Side-chain replacements in a nanobody directed at a DJ-1/PfpI domain-containing protein

The target is a DJ-1/PfpI domain-containing protein from Mycoplasmatota.

Target sequence, possibly a single domain of the protein: MNLLVIIEDNFKDVELVTPLTIFQTSQKFNKIDFYNPTLKVAKGVNGLAKIENIHNEININDYDMVFIPGGPGSQDLRKNLKSINIINQLYEKMNKKLVAICDAPNVLSEHKIIQNEKFSSYPTDWSSEYRTSNWTTELISKSNNKLYTGNSPYSSAKLAFMVIIEVFGYDVALKTYQIFAGSPDAKEIVL

Starting nanobody, numbered sequentially like the target: QVQLVESGGGVVQPGRSLRLSCAASGFTFSSSAMGWYRQAPGKQRELVASINADSDYINYADSVKGRFTISRDNSKNTMYLQMNSLKPEDTAVYYCAKYGEEGGRFLLYWGQGTQVTVSS

The predicted pose of the binder on its target:
Amino acid sequence: MNLLVIIEDNFKDVELVTPLTIFQTSQKFNKIDFYNPTLKVAKGVNGLAKIENIHNEININDYDMVFIPGGPGSQDLRKNLKSINIINQLYEKMNKKLVAICDAPNVLSEHKIIQNEKFSSYPTDWSSEYRTSNWTTELISKSNNKLYTGNSPYSSAKLAFMVIIEVFGYDVALKTYQIFAGSPDAKEIVL
Amino acid sequence: QVQLVESGGGVVQPGRSLRLSCAASGFTFSSSAMGWYRQAPGKQRELVASINADSDYINYADSVKGRFTISRDNSKNTMYLQMNSLKPEDTAVYYCAKYGEEGGRFLLYWGQGTQVTVSS
Repeated sequence: MNLLVIIEDNFKDVELVTPLTIFQTSQKFNKIDFYNPTLKVAKGVNGLAKIENIHNEININDYDMVFIPGGPGSQDLRKNLKSINIINQLYEKMNKKLVAICDAPNVLSEHKIIQNEKFSSYPTDWSSEYRTSNWTTELISKSNNKLYTGNSPYSSAKLAFMVIIEVFGYDVALKTYQIFAGSPDAKEIVL
Repeated sequence: QVQLVESGGGVVQPGRSLRLSCAASGFTFSSSAMGWYRQAPGKQRELVASINADSDYINYADSVKGRFTISRDNSKNTMYLQMNSLKPEDTAVYYCAKYGEEGGRFLLYWGQGTQVTVSS
């Protein structure tokens, strides 16, 4: 499976690094590419992560899933119509899978990429009018077999494991968990 | 309450076919990833095949690839396993399973199983 990451400067470090590490550990992702229309480098808001191999041009037909971390960088994403259009094309037009965490689902609701789907997000003050009847306080949510959302930095690992379970099956996720959690004999996933 | 009921097992000769069904209730079947498992006498339960909710990702154990086909009918809340070219080593109790998340835990829900016996 090919993953596209929509990246902004000041992304939340743990919300990128934790899911991507879990996805890589699953061995089910052939390609993980980063996109921003103008940035060459993106730095995490916590100063712990730095992404240097950012594509400013991509072919959307190459990707099966799009991932969007949250953090203060979501305020730039709100205004980034090139990135918003790519997300909308992959999710709405091409029916691809969409994973978003923290404040990023709020941006998707603002732009009506999320419309009636149940979603989890961080309850930022700016997003209150976009967190309507389909919003939930649950740590993670799935909807329409293609939308997967988490509400916070704390949801990062659980969101990634839910995606692997729902897309690739429990046995892939259990093997991933055994490696990631250092639990080679685990018979269940407990997060 | 999640309920999973397997049917379609039996005794057959090698080279013959069987079709297993799993009738599901107590949850939204059309949004749940599902799987077939089997347990032979004295062995651990093993994955046979898995299918996600939209049937756009399907996985098979190497021992059944090309012989078994997993499918689902979301309008009937039913998952199927078509088992062709059956071999004596396919003899097992076959279980359907629902993959899920509940109360912050990732869980497997099991049916009671159906016996498949392949013998000459």

Every structure and effect described here rests on computational prediction rather than measurement.

The first candidate carries N52→S and D54→M in the binder's CDR2. In the starting design, which serves as the initial reference, N52 grazes target E166 and V167, while D54 rests against target N145 and hydrogen-bonds to it. As modeled, the pair appears to leave binding essentially unaffected, and it is not retained. S52 remains a marginal contact, and M54 lies against N145 without the hydrogen bond, which suggests that this bond is dispensable.

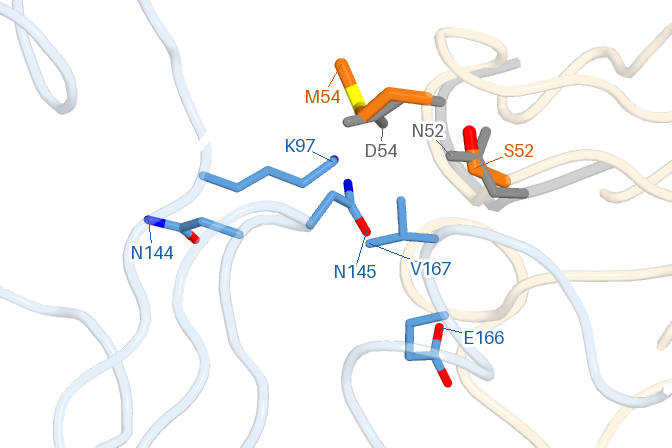
N52→S and D54→M, with old side chains in gray, new ones in orange and target residues, including N145, E166 and V167, in blue. In every panel, a dashed line is a polar contact in that particular model; the text counts only contacts that most of the models share.

The next candidate combines A33→F in CDR1 with D54→G. Binder A33 only just reaches target I165 and E166, and D54 bonds to target N145. With these replacements, affinity will probably fall sharply, so the reference stands. F33 presses against target E166, F168 and G169, binder Y99 shifts from target G169 and Y170 toward E166, and G54 scarcely meets N145. The new ring may displace its neighbor, although this candidate alone cannot separate the two replacements.

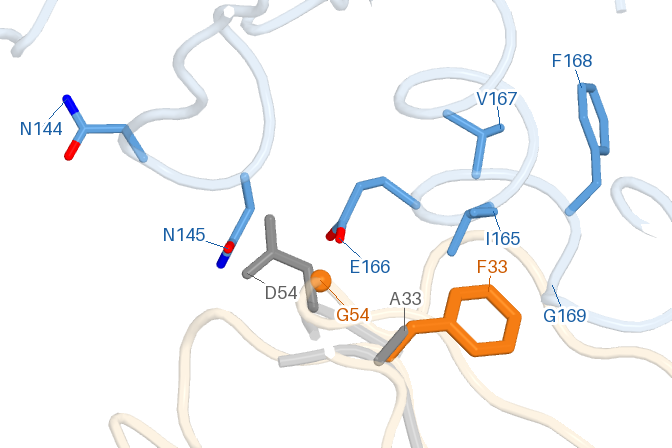
A33→F and D54→G with target N145, E166, F168 and G169.

D54→G is then evaluated alone, removing the side chain that bonds to target N145. The resulting nanobody is predicted to bind about as tightly as the reference, which is kept. Little contact remains at position 54, and binder S30 also loses its backbone hydrogen bond to N145, while binder Y57 and E101 gain contacts with target K28 and K158, respectively. This tolerance points to F33 as the likely cause of the preceding loss.

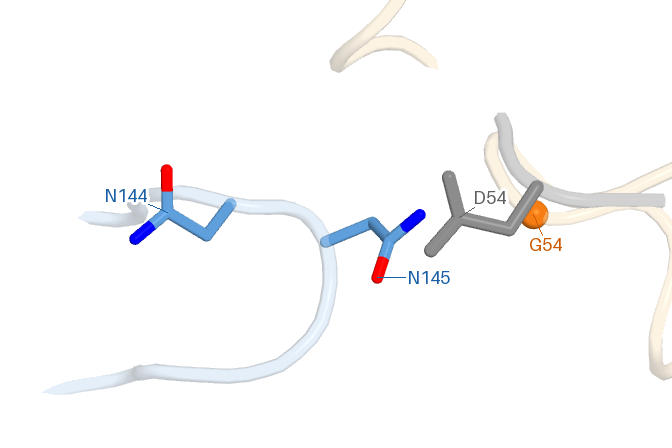
D54→G beside target N144 and N145.

Y57→F removes the hydroxyl from a CDR2 ring that lies against target V167 and F168. Following this replacement, predicted binding is virtually unaltered, and the reference keeps its tyrosine. F57 sits against target K28 and F168, and binder Y99 gains a hydrogen bond to target E166. The aromatic contact with F168, which both rings provide, may matter more than the hydroxyl.

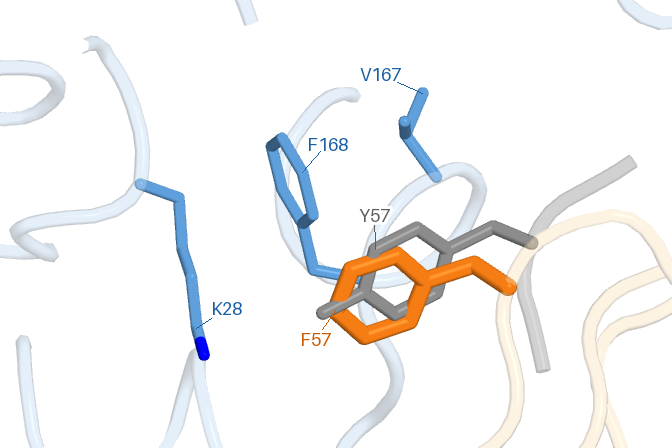
Y57→F with target K28, V167 and F168.

N52→R puts a long, positively charged side chain where the binder's asparagine skims target E166 and V167. When it is introduced into the reference, computed binding declines steeply, and the candidate is discarded. The arginine cannot be placed reliably, so no contacts are available to explain the loss. A shortage of room is one possibility.

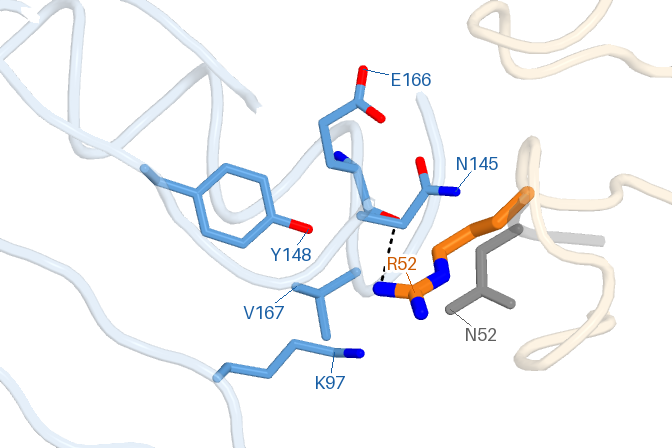
N52→R with target K97, N145, Y148, E166 and V167.

S50→I enlarges a CDR2 residue that has only faint contact with target F168. The modeled replacement appears to impair binding and is not kept. I50 meets target G169, while binder Y99 moves from G169 to target E166. Binder D54 loses its hydrogen bond to target N145, and binder F106 loses contact with target F161. The branched side chain may therefore disturb the seating of the loops around it.

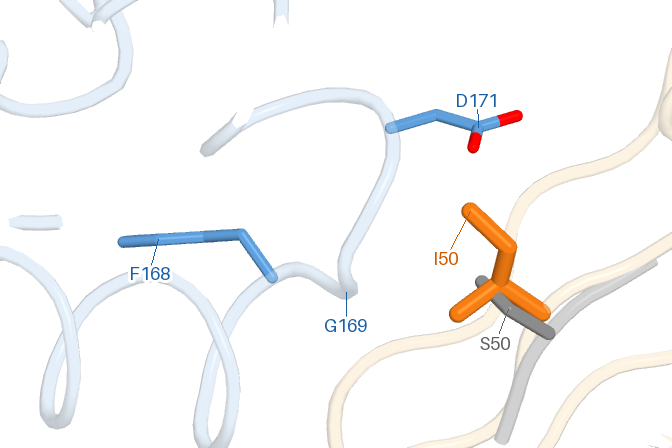
S50→I near target F168, G169 and D171.

G104→N adds a side chain to a CDR3 glycine that brushes target K158. With this replacement, affinity will probably increase, and the candidate becomes the reference. N104 forms a backbone-to-backbone hydrogen bond with target L191. The backbone of binder G103 now bonds to K158, binder E101 rests against the same lysine, and binder Y57 bonds to target K28. Because the new bonds in CDR3 use its main chain, asparagine may act by favoring a suitable loop shape over the many open to glycine.

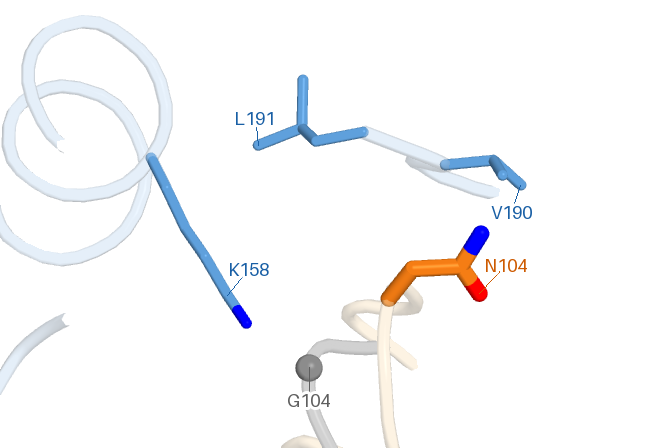
G104→N with target K158, V190 and L191.

Under evaluation next is Y99→R, at a CDR3 position whose ring covers target I165, G169 and Y170. The resulting nanobody is expected to bind about as tightly as the reference and is not adopted. R99 keeps contact with I165 and forms a salt bridge with target E166, but it also approaches the positive charge of target K142. Attraction and repulsion may roughly cancel.

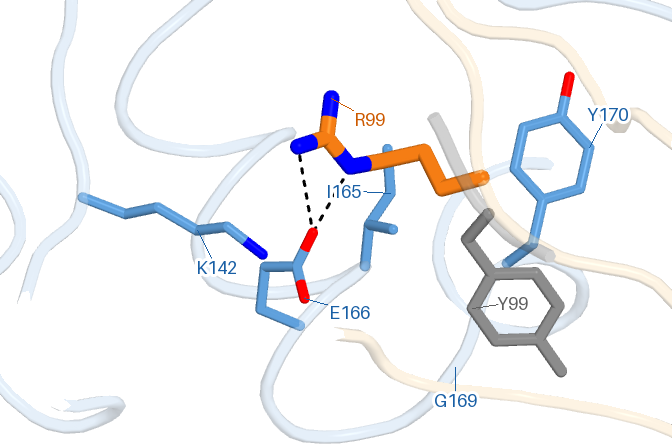
Y99→R with target K142, I165, E166 and Y170.

Y99→V exchanges the same ring, with its contacts to target I165, G169 and Y170, for a short hydrophobic side chain. Following the replacement, predicted binding is enhanced, and V99 joins N104 in the reference. Valine retains the contacts with I165 and Y170, and binder L107 now reaches target E188. A compact nonpolar group seems sufficient for this patch and may let the loop settle more comfortably.

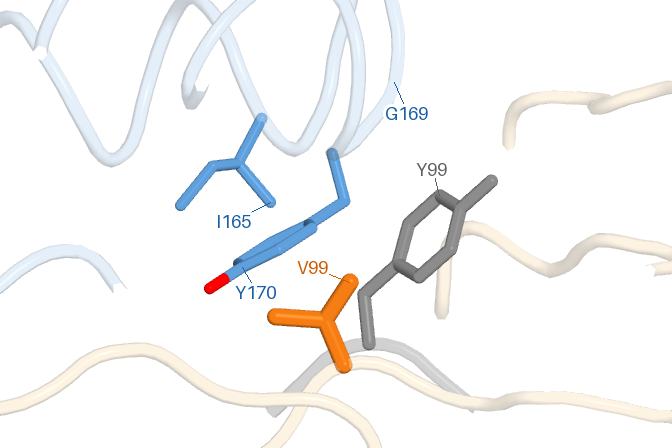
Y99→V with target I165, G169 and Y170.

A33→Y places a phenolic ring where the binder's alanine lightly meets target I165 and E166. When it is introduced, modeled binding declines, and the reference is unchanged. Y33 lies against target G169 and Y170, with no contacts lost elsewhere to account for the result. Together with the earlier phenylalanine, it suggests that an aromatic ring is too large for this position.

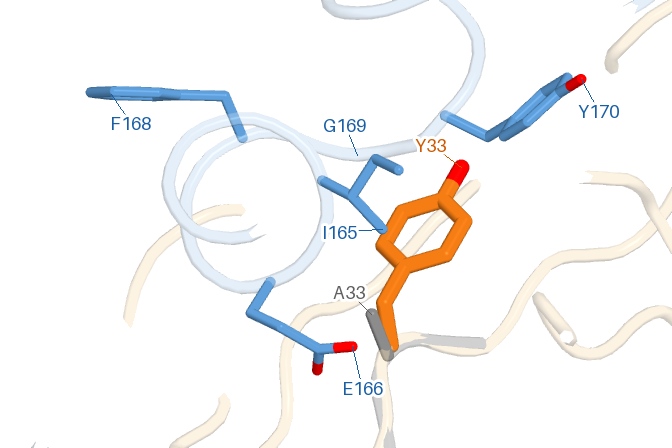
A33→Y with target I165, E166, G169 and Y170.

A33→F is now paired with L108→P in CDR3. Binder A33 sits at the edge of target I165 and E166, and L108 leans on target Y170. In the model the pair appears to impair binding, and it is set aside. P108 still touches Y170, while F33 spreads over target residues E166 to G169 and makes a backbone hydrogen bond to E166. However, binder S30, S31 and N52 lose their hydrogen bonds to target N145, K142 and V167, respectively. The ring plausibly levers CDR1 and CDR2 out of place, though proline may also contribute.

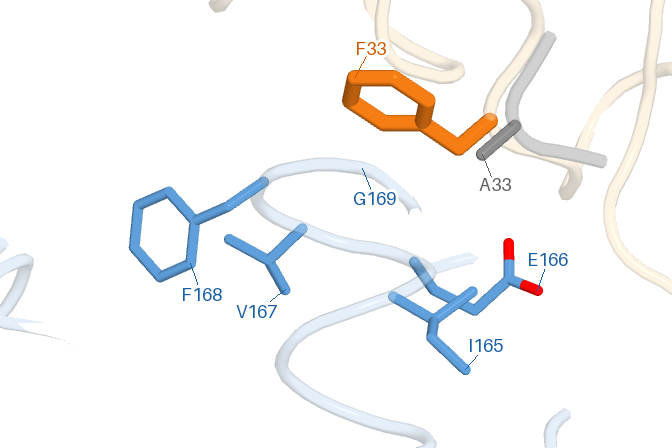
A33→F with target E166, V167, F168 and G169.

S32→Q and N59→S alter two peripheral binder residues, the first grazing target K142 and E166 and the second target V172. With both in place, affinity will probably stay about the same, and neither is carried forward. Q32 is no more engaged than serine, S59 has no persistent partner, and binder A53 slips off target N145. Neither replaced position seems to contribute much.

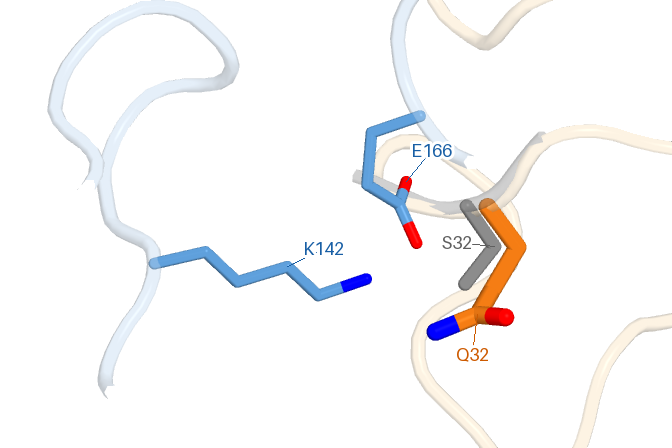
S32→Q near target K142 and E166.

A53→D introduces a negative charge at a CDR2 alanine that rests on target N145. This candidate is predicted to be a much looser binder than the reference and is rejected. D53 forms a salt bridge with target K97, but binder D54 loses its contacts with N145, and binder S31 its backbone hydrogen bond to target K142. The new ion pair probably fails to repay the cost of dehydrating a carboxylate and rearranging the neighboring residues.

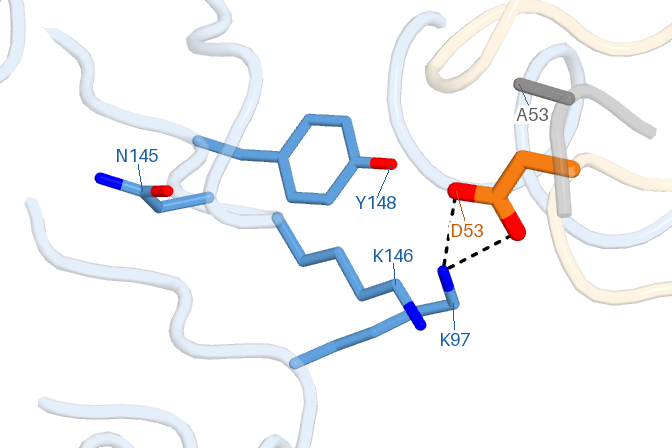
A53→D with target K97, N145, K146 and Y148.

E101→W substitutes a large aromatic group for a CDR3 glutamate that lies along target K158 and forms a salt bridge with it. Following the replacement, computed binding is reduced, so the reference stands. W101 turns to target K142 and M162, binder A33 gains contact and a backbone hydrogen bond with target E166, and binder L107 leaves target E188. The indole's contacts apparently do not compensate for those given up.

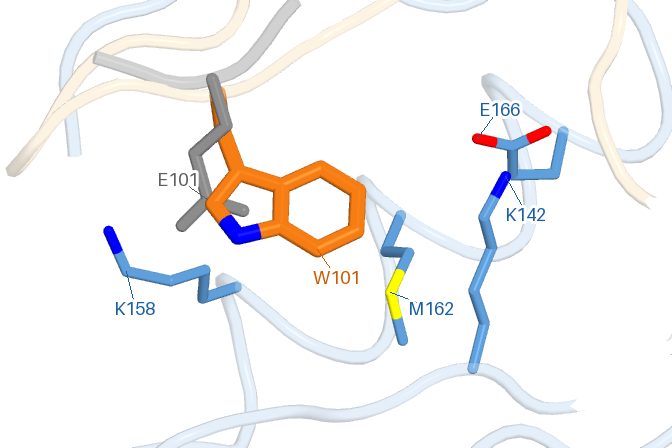
E101→W with target K142, K158, M162 and E166.

N52→H changes a binder residue that, in the current reference, hydrogen-bonds to the backbone of target V167. When histidine is introduced, predicted binding declines severely, and asparagine is kept. H52 bonds instead to the backbone of target E166 and presses on E166 and V167. Binder S31 and Y57 lose hydrogen bonds to target K142 and K28, and binder A53 loses contact with target N145. Since serine is tolerated here, whereas histidine and arginine are not, size is the likely constraint.

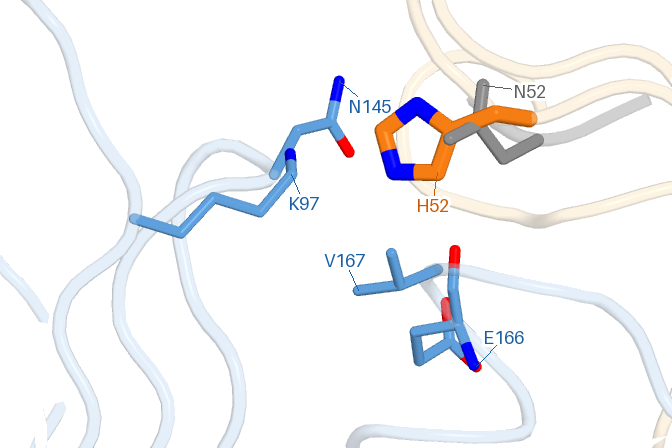
N52→H with target K97, N145, E166 and V167.

A33→V and E101→Y are modeled together, replacing the binder alanine that skims target I165 and E166 and the glutamate paired with target K158. They appear to enhance binding, and both enter the reference. V33 rests against E166, while Y101 lies across target K142, M162, I165 and E166 and hydrogen-bonds to E166. Valine may fill a space too small for a ring, and tyrosine makes a polar contact not seen with tryptophan. Neither replacement is tested alone, so the gain belongs to the pair.

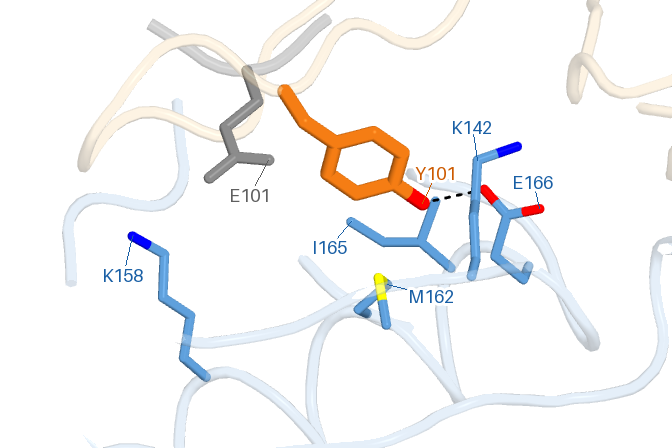
E101→Y with target K142, M162, I165 and E166.

R105→H replaces a CDR3 arginine that forms a salt bridge with target E188. In this case affinity will probably change little, and the reference retains arginine. H105 hydrogen-bonds to E188 and touches both it and target V190, while binder N104 settles against target L191. These contacts may approximately make up for the lost ion pair.

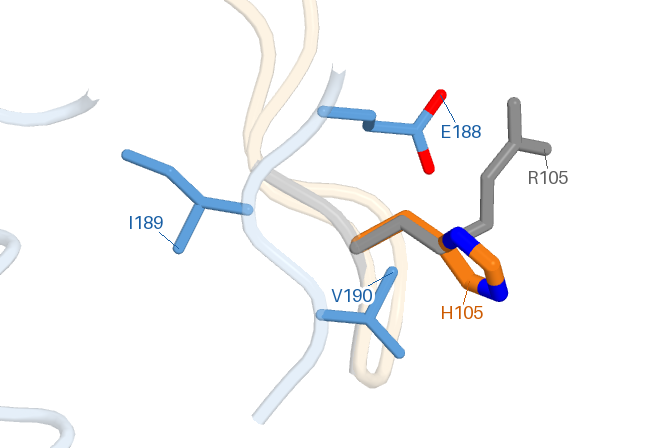
R105→H with target E188, I189 and V190.

V99→M and G103→A enlarge two CDR3 residues, the valine that sits on target I165 and Y170 and the glycine whose backbone bonds to target K158. Following these replacements, predicted binding is greatly reduced, and both are dropped. M99 keeps the valine's partners, but A103 has no lasting contact, and binder Y101 moves from target K142, M162 and I165 toward K158. Methionine may crowd the tyrosine, or alanine may disfavor a loop shape that needs glycine. The two effects cannot be separated here.

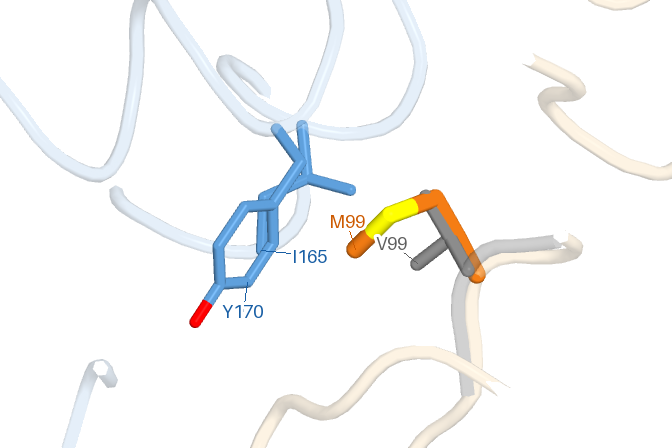
V99→M with target I165 and Y170.

The best design overall carries A33→V, Y99→V, E101→Y and G104→N. It is predicted to bind far better than the starting nanobody, and its interface is modeled with confidence.

Its sequence is: QVQLVESGGGVVQPGRSLRLSCAASGFTFSSSVMGWYRQAPGKQRELVASINADSDYINYADSVKGRFTISRDNSKNTMYLQMNSLKPEDTAVYYCAKVGYEGNRFLLYWGQGTQVTVSS

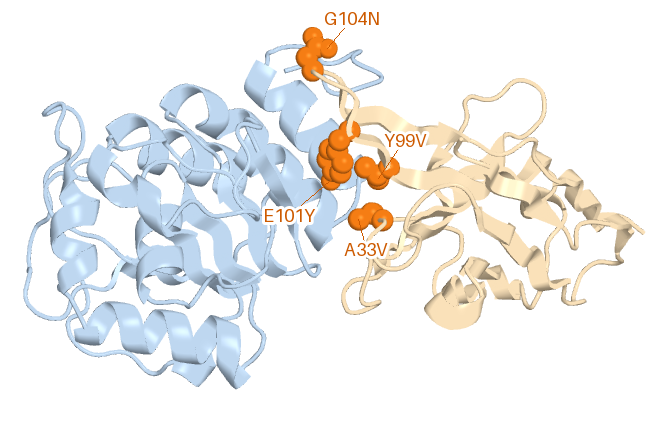
The whole final complex, with the target in pale blue, the binder in pale orange and the side chains that differ from the start as orange spheres.

Taken together, the predictions favor a binder whose CDR3 covers the target's hydrophobic surface around M162, I165 and Y170. Binder F106, never varied, has the broadest contacts, reaching target I140, K158, F161, M162, I165, I189 and L191. Around it, the preferred residues are a compact valine at 99, tyrosine at 101 in company with valine at 33, and glycine and asparagine at 103 and 104, whose backbones bond to target K158 and L191. Binder position 105 accepts either arginine or histidine opposite target E188.

Outside CDR3, the predictions favor a small residue at binder position 52, alanine over aspartate at 53, and preserved backbone bonds from CDR1 to target K142 and N145. Either tyrosine or phenylalanine serves at 57 against target F168, and binder positions 32, 54 and 59 tolerate the changes tried. Framework Y37 and L47 contact target D171 but remain untested. The replacements to avoid are aromatic rings at 33, isoleucine at 50, bulky residues at 52, tryptophan at 101, and methionine at 99 combined with alanine at 103. Several of these gain a local contact while disturbing others, and predicted binding falls despite the gain.